The target was a DUF1857 domain-containing protein.

Target sequence: MISVSRKLEVNPADGSAGIKLNRQQVWVGLVRKAENAVPYVEAITSCVVVQQQPERLIREVVLHGETLQELILFFPEERVEFVRLSGQAKGLIKNIIEEDPDGTLHLRFTFDMVLEGVEPGSEKEKEFAAGMEAAYLDAVRTTLRRIRDEAVAQA

Starting minibinder sequence: SEEEELKKKYDEIADYYLDLMVEVFEFWREDPENKALRNALEKLSKFMKDMRRQYMKKLEKLRR

Co-folded model of the target and the binder:
């Protein structure tokens, strides 16, 4: 199993990101990304919600040209869980809103994935994990940028 | 209408499957390397995909 955990500061102390975001603004953005990942993840070219309930949904995405299903679980203003149900890499991806004791907000992503047909500890597994980590880090950065852009437009 | 009735039937089935997928996933959350549970979730996902395909075919015929 591949396990990665990384976090980004939502409002960098040097002010480089611009307008300050609160927890609810980050949450709304995570929900939008869950319902349509295309603007946030370069490798995703299609995203359709196929069934939805309060606090959970199933979506179909086209990722690297492959159609995959994901179960999405919402934990309001805390985290979004993405369960990948099909394809070579299956498992659990999380986007977690974290707050330090001093009130500093972070957006964490984690993934815990099993790769079908890849030996644990192999170079292929390491390459896959590194690629996933880079892609998800980029997606989290894009998510924060888009949330911030929308907050500015509505001010 | 016939379209509204079809949608209601599909939504009931799809909601039941979504509930079931969540329950099976909770077992998998506690045992994520369990191949049988992983395969069960994938099979459920394929079934829901096929059901949706059949619904869309029937819907298209009604909208002709």
């Amino acid at each position: 199993m591949i396990s990665v955990s990384r976090k980004l500061e939502v409002n960098p102390a040097d002010g480089s990101a611009g307008i300050k975001l609160n927890r609810q603004q980050v949450w709304v953005g995570l929900v939008r990304k869950a319902e349509n990942a295309v603007p946030y993840v370069e490798a995703i070219t299609s995203c359709v919600v196929v069934q939805q309930q309060p606090e959970r949904l199933i979506r179909e995405v086209v990722l690297h040209g492959e159609t995959l299903q994901e179960l999405i679980l919402f934990f309001p203003e805390e985290r979004v869980e993405f369960v990948r149900l099909s394809g070579q890499a299956k498992g659990l991806i999380k986007n977690i809103i974290e707050e330090d004791p001093d009130g500093t907000l972070h957006l964490r992503f984690t993934f815990d994935m099993v790769l079908e047909g890849v030996e644990p500890g192999s170079e292929k597994e390491k390459e896959f994990a590194a690629g996933m980590e880079a892609a998800y880090l980029d997606a989290v950065r894009t998510t924060l940028r888009r949330i911030r852009d929308e907050a500015v437009a509505q001010a | 209408s016939e379209e509204e009735e079809l949608k209601k039937k599909y939504d009931e089935i799809a909601d039941y499957y979504l509930d079931l997928m969540v329950e099976v996933f909770e077992f998998w959350r506690e045992d994520p390397e369990n191949k049988a549970l992983r395969n069960a979730l994938e099979k459920l996902s394929k079934f829901m995909k096929d059901m949706r395909r059949q619904y869309m075919k029937k819907l298209e015929k009604l909208r002709r």

All structures and changes in binding described here were computed, not measured.

The P32K mutant was predicted to behave much like the starting design, which remained the parent. In the binder's loop, P32 had rested against target M1; the lysine kept that contact and also reached target L92. The longer side chain apparently touched more of the target without adding anything of value.

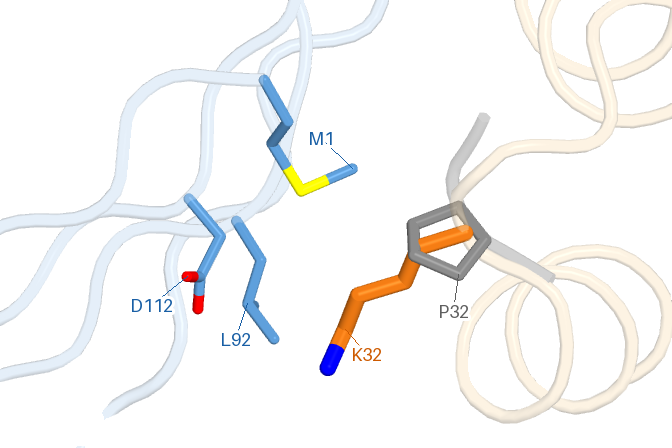
P32K is shown with target M1, L92 and D112, with the old side chain in gray, the new one in orange and target residues in blue. In every panel, a dashed line is a polar contact in that particular model; a bond that most other predictions lack is treated as absent in the text.

For M48F, the computed verdict was a gain in affinity, and this mutant became the parent. The methionine, in helix 2, had lain against target Q51 and I58, whereas the phenylalanine lay against target V50 and I58. A rigid aromatic ring plausibly suited these branched aliphatic side chains better than a flexible methionine did. Elsewhere, binder Y10 gained a hydrogen bond to the backbone of target V50, while binder D15 lost its backbone hydrogen bond with target Q53.

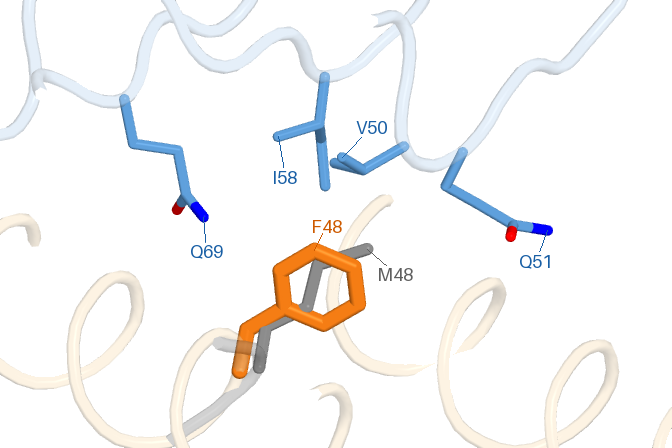
M48F is shown among target V50, Q51, I58 and Q69.

Bearing D11N, the binder was predicted to hold the target with essentially unchanged strength, and the mutation was not kept. D11, in helix 1, had only grazed target Q51, and the asparagine formed a hydrogen bond to it. Such a bond may bring little net benefit when both partners could otherwise bond to water.

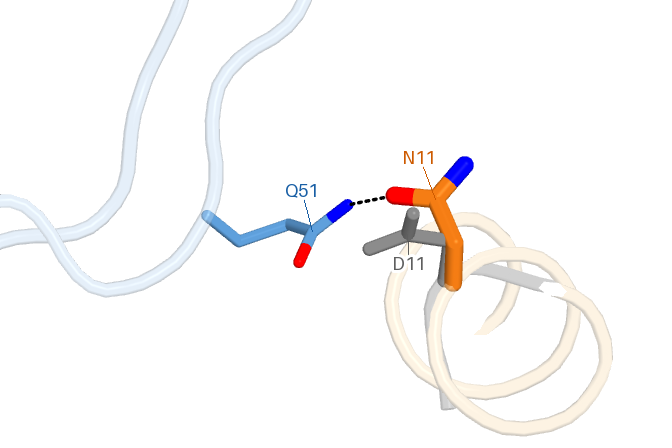
D11N is shown beside target Q51.

The L41R mutant behaved in prediction as a poorer binder and was set aside. L41, in helix 2, had packed against target L85, which the arginine scarcely touched. Although helix 1 picked up contacts, binder F48 lost its packing with target V50 and I58. A charged group seemed a poor partner for the target's leucine, and the disturbance appeared to spread along helix 2.

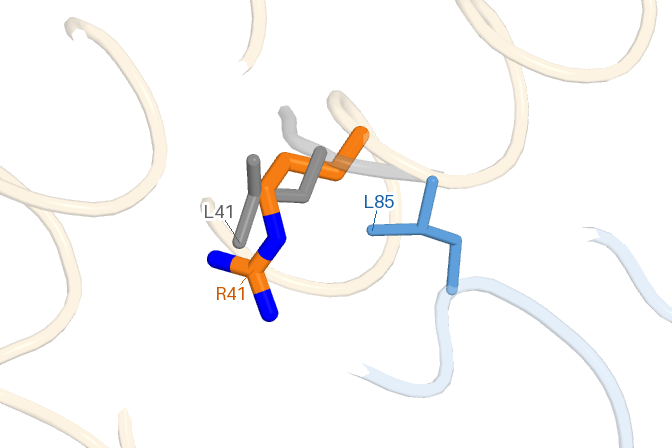
L41R is shown beside target L85.

The forecast for L18M with N39D was a loss of affinity, so the parent was retained. In helix 1, the methionine preserved the leucine's contacts with target Q53, R56, L57 and I58 and added Q51. In helix 2, N39 had brushed target E116, and the aspartate placed a negative charge near that glutamate. Repulsion was a reasonable explanation, but a cost from the more flexible methionine could not be excluded.

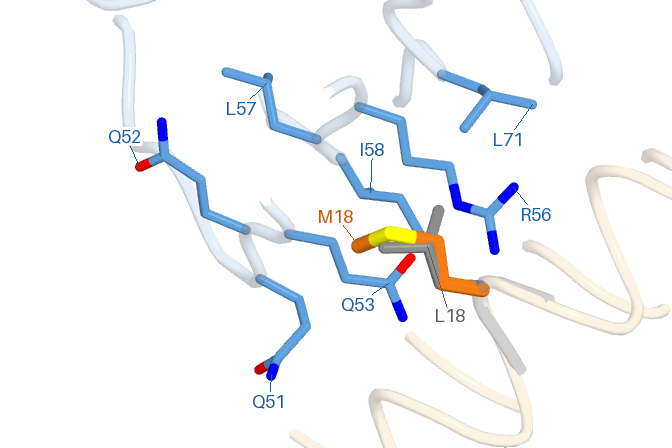
L18M is shown with neighbouring target residues including Q51, Q53, R56, L57 and I58.

Carrying D11N and E33A, the binder was expected to bind about as strongly as the parent, and neither mutation was adopted. This time binder N11 only skimmed target Q51, so its earlier hydrogen bond was not a dependable feature. In the loop, E33 had leaned on target M1, while the alanine had no lasting contact. That interaction therefore seemed dispensable.

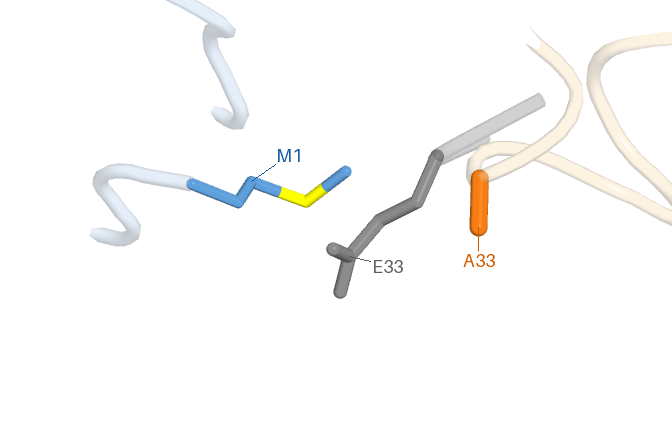
E33A is shown beside target M1.

The mutant combining D15N and E33A was modelled as equivalent to the parent, which stayed in place. In helix 1, the asparagine reproduced the aspartate's hydrogen bonds to target Q51 and Q53, and binder A33 made only a glancing contact with target M1. Because glutamine can bond to an amide as well as to a carboxylate, binder position 15 probably had no need of a negative charge.

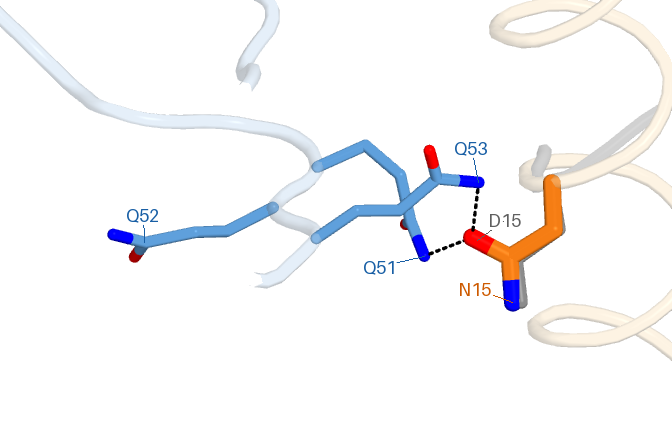
D15N is shown with target Q51, Q52 and Q53.

For D15Y with R52M, the prediction was a large loss of affinity, and the pair was discarded. Binder D15 had hydrogen-bonded to target Q51 and Q53, and binder R52, in helix 2, had rested on target V50. The mutant could not be placed reliably on the target, so its contacts were unknown. Tyrosine may have been too large for a site that accepted aspartate and asparagine, although its effect was not separated from that of R52M.

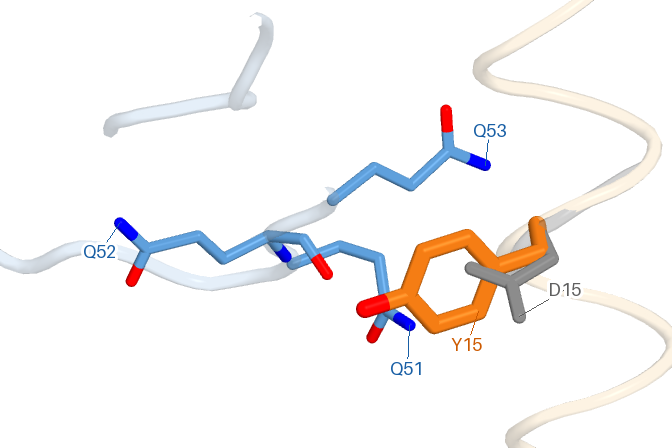
D15Y is shown with target Q51, Q52 and Q53, with the mutant superimposed on the parent's pose.

With D11T, the binder's computed hold on the target was about the same, and the parent was kept. Threonine, like aspartate, made only marginal contact with target Q51. Binder Y10 lost its hydrogen bond to the target V50 backbone, and binder W28 shifted from target L92 to V83, at no evident net cost. Binder position 11 appeared indifferent among the small polar residues tried.

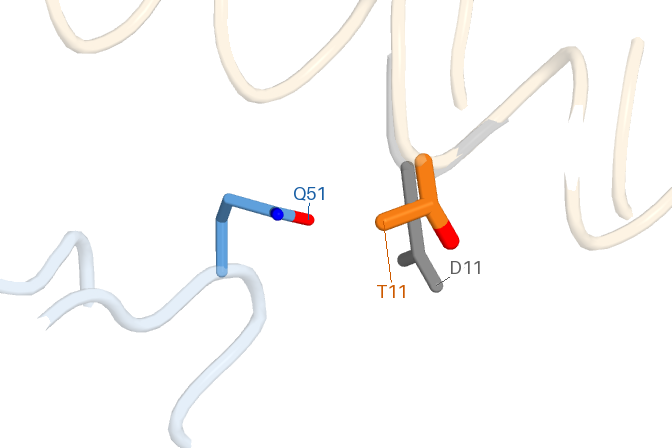
D11T is shown beside target Q51.

The mutant with M21W and V22L was predicted to be a severely compromised binder and was not pursued. In helix 1, M21 had fitted against target I58 and L85, and V22 against target R56 and L71. No trustworthy bound arrangement emerged for the mutant. Both mutations enlarged side chains that were already in contact with the target, which suggested crowding, though either or both could have been responsible.

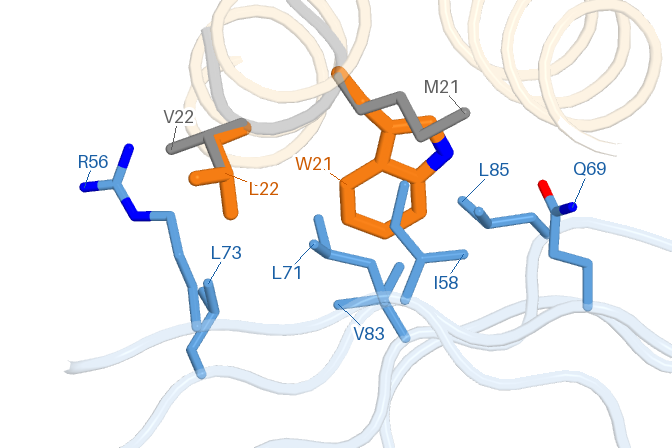
M21W and V22L are overlaid on the parent's pose, near target residues including R56, I58, L71 and L85.

The computed reading of R52W was no real difference in affinity, and the parent's arginine stayed. Tryptophan maintained the contact with target V50 and extended to target V48. Other contacts were traded: binder D11, for example, gained a hydrogen bond to target Q51, while binder S45 lost its bond to target Q69. Binder position 52 evidently had room for a large ring but drew no net benefit from it.

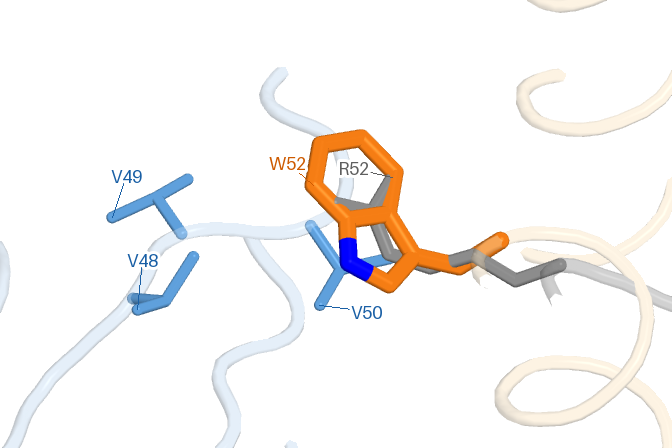
R52W is shown with target V48, V49 and V50.

Bearing S45A and R52Y, the binder was predicted to bind far less strongly, and both mutations were dropped. S45, in helix 2, had hydrogen-bonded to target Q69 and touched target L85, while binder R52 had met target V50. The mutant settled in a different pose, in which neither new residue held a steady contact. Since tryptophan had been tolerated at binder position 52, suspicion fell on the missing serine hydroxyl. Yet the R52W mutant had also lost the bond to target Q69 without harm, so the contacts did not fully explain the result.

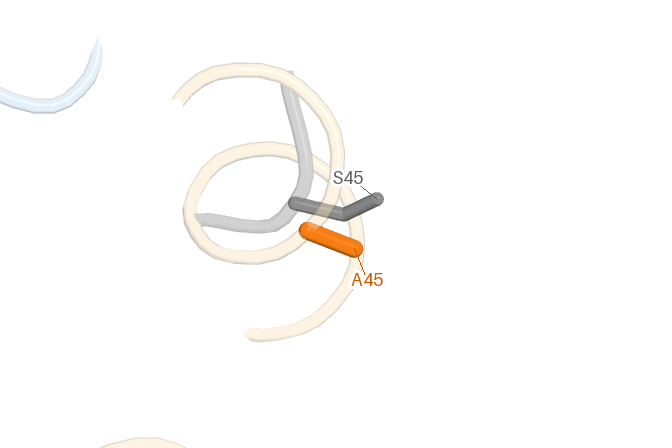
S45A is shown with the parent superimposed on the mutant's pose, with no target residue near enough to be drawn.

The mutant carrying L18R and F25I behaved in the model as a much poorer binder and was rejected. In helix 1, L18 had nestled among target Q53, R56, L57 and I58, and F25 had covered target L71, L73, V83 and L92. No reliable pose was found, so the new contacts could not be read. The arginine would have brought a positive charge beside target R56, and the isoleucine would have covered less of a hydrophobic patch; either might account for the loss.

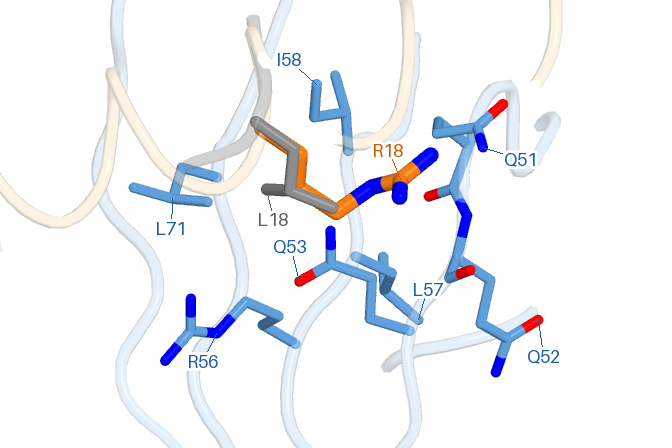
L18R is overlaid on the parent's pose, near target residues including Q53, R56, L57 and I58.

For D15H with E42D, the calculation pointed to a loss of affinity, leaving the parent unchanged. The histidine hydrogen-bonded to target Q53 but, unlike the aspartate, not to Q51. In helix 2, D42 kept the glutamate's packing and salt bridge with target K90 and no longer lay close to the like charge of target E116. Hydrogen bonds from binder Y10 to target V50 and from binder S45 to target Q69 also disappeared. A ring at binder position 15 may have been less able to span the two glutamines, although the shorter acid at position 42 could have contributed.

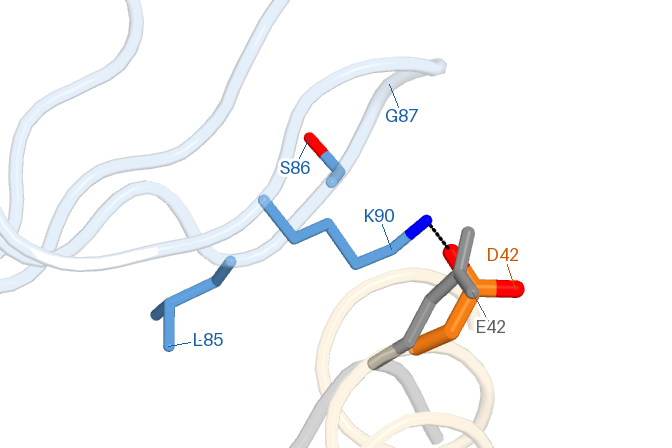
E42D is shown with target L85, S86, G87 and K90.

Bearing L20K and K49T, the binder was predicted to bind more strongly, and this mutant became the parent. Binder position 20, in helix 1, had no lasting target contact as either leucine or lysine. In helix 2, K49 had only grazed target E60 and Q69, whereas the threonine hydrogen-bonded to Q69. Binder F48 now also reached target Q69 and binder D11 bonded to target Q51, though binder D19 lost its salt bridge with target R56. The short, hydroxyl-bearing side chain may have let helix 2 seat better, but a contribution from L20K could not be ruled out.

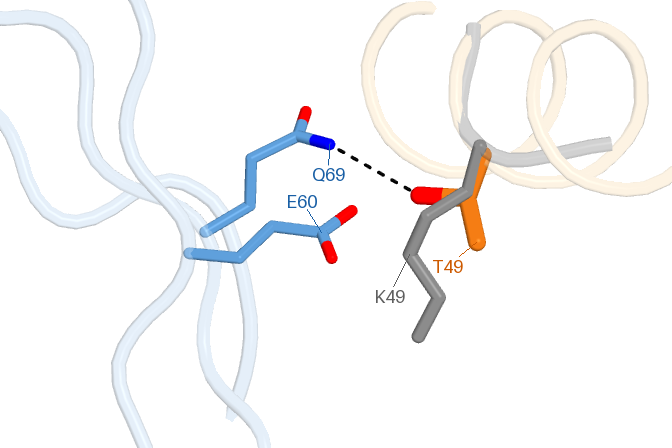
K49T is shown with target E60 and Q69.

The F25H mutant was modelled as a weaker binder and was not kept. The histidine retained the phenylalanine's contacts with target L73, V83 and L92 and added a hydrogen bond to target E81. Elsewhere, binder D11 lost its bond to target Q51, and binder R38 its salt bridge with target E116. The new hydrogen bond probably did not repay the cost of setting a polar ring on a hydrophobic patch.

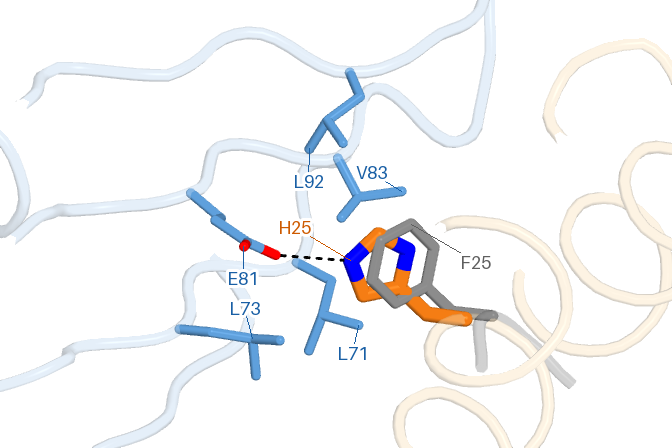
F25H is shown with target L71, L73, E81, V83 and L92.

The best design carried L20K, M48F and K49T. It was predicted to bind far better than the starting design, with a confidently modelled interface.

Final minibinder sequence: SEEEELKKKYDEIADYYLDKMVEVFEFWREDPENKALRNALEKLSKFFTDMRRQYMKKLEKLRR

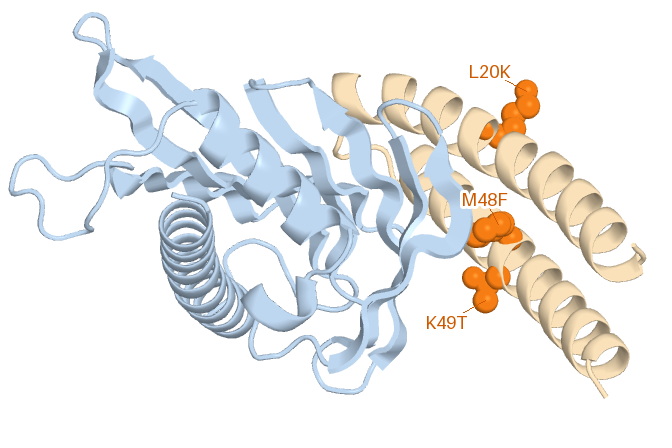
The final complex is shown with the target in pale blue, the binder in pale orange and the side chains that differ from the start as orange spheres.

The predictions favored two helices laying hydrophobic side chains across the target's strands. On helix 1, binder L18, M21, V22 and F25 covered target I58, L71, L73, V83, L85 and L92. On helix 2, binder L41 met target L85, and binder F48 met target V50 and I58. Single mutations supported phenylalanine over histidine at binder position 25, leucine over arginine at 41, and phenylalanine over methionine at 48.

Around this core, the favored designs offered small polar side chains to the target's glutamines: aspartate or asparagine at binder position 15 for Q51 and Q53, and serine at 45 and threonine at 49 for Q69, all on the evidence of paired mutations. Binder R29, R38 and E42 formed salt bridges with target E81, E116 and K90, respectively, though none was tested alone. Binder positions 11, 32 and 33 tolerated the changes tried, and position 52 accepted tryptophan, but the pairs containing methionine or tyrosine there fared far worse.

The predictions argued against polar or charged residues in the hydrophobic core, even where a hydrogen bond was gained. Less certainly, because the mutations came in pairs, they also disfavored rings at binder position 15, added bulk at 21 and 22, and an acid at 39 beside target E116.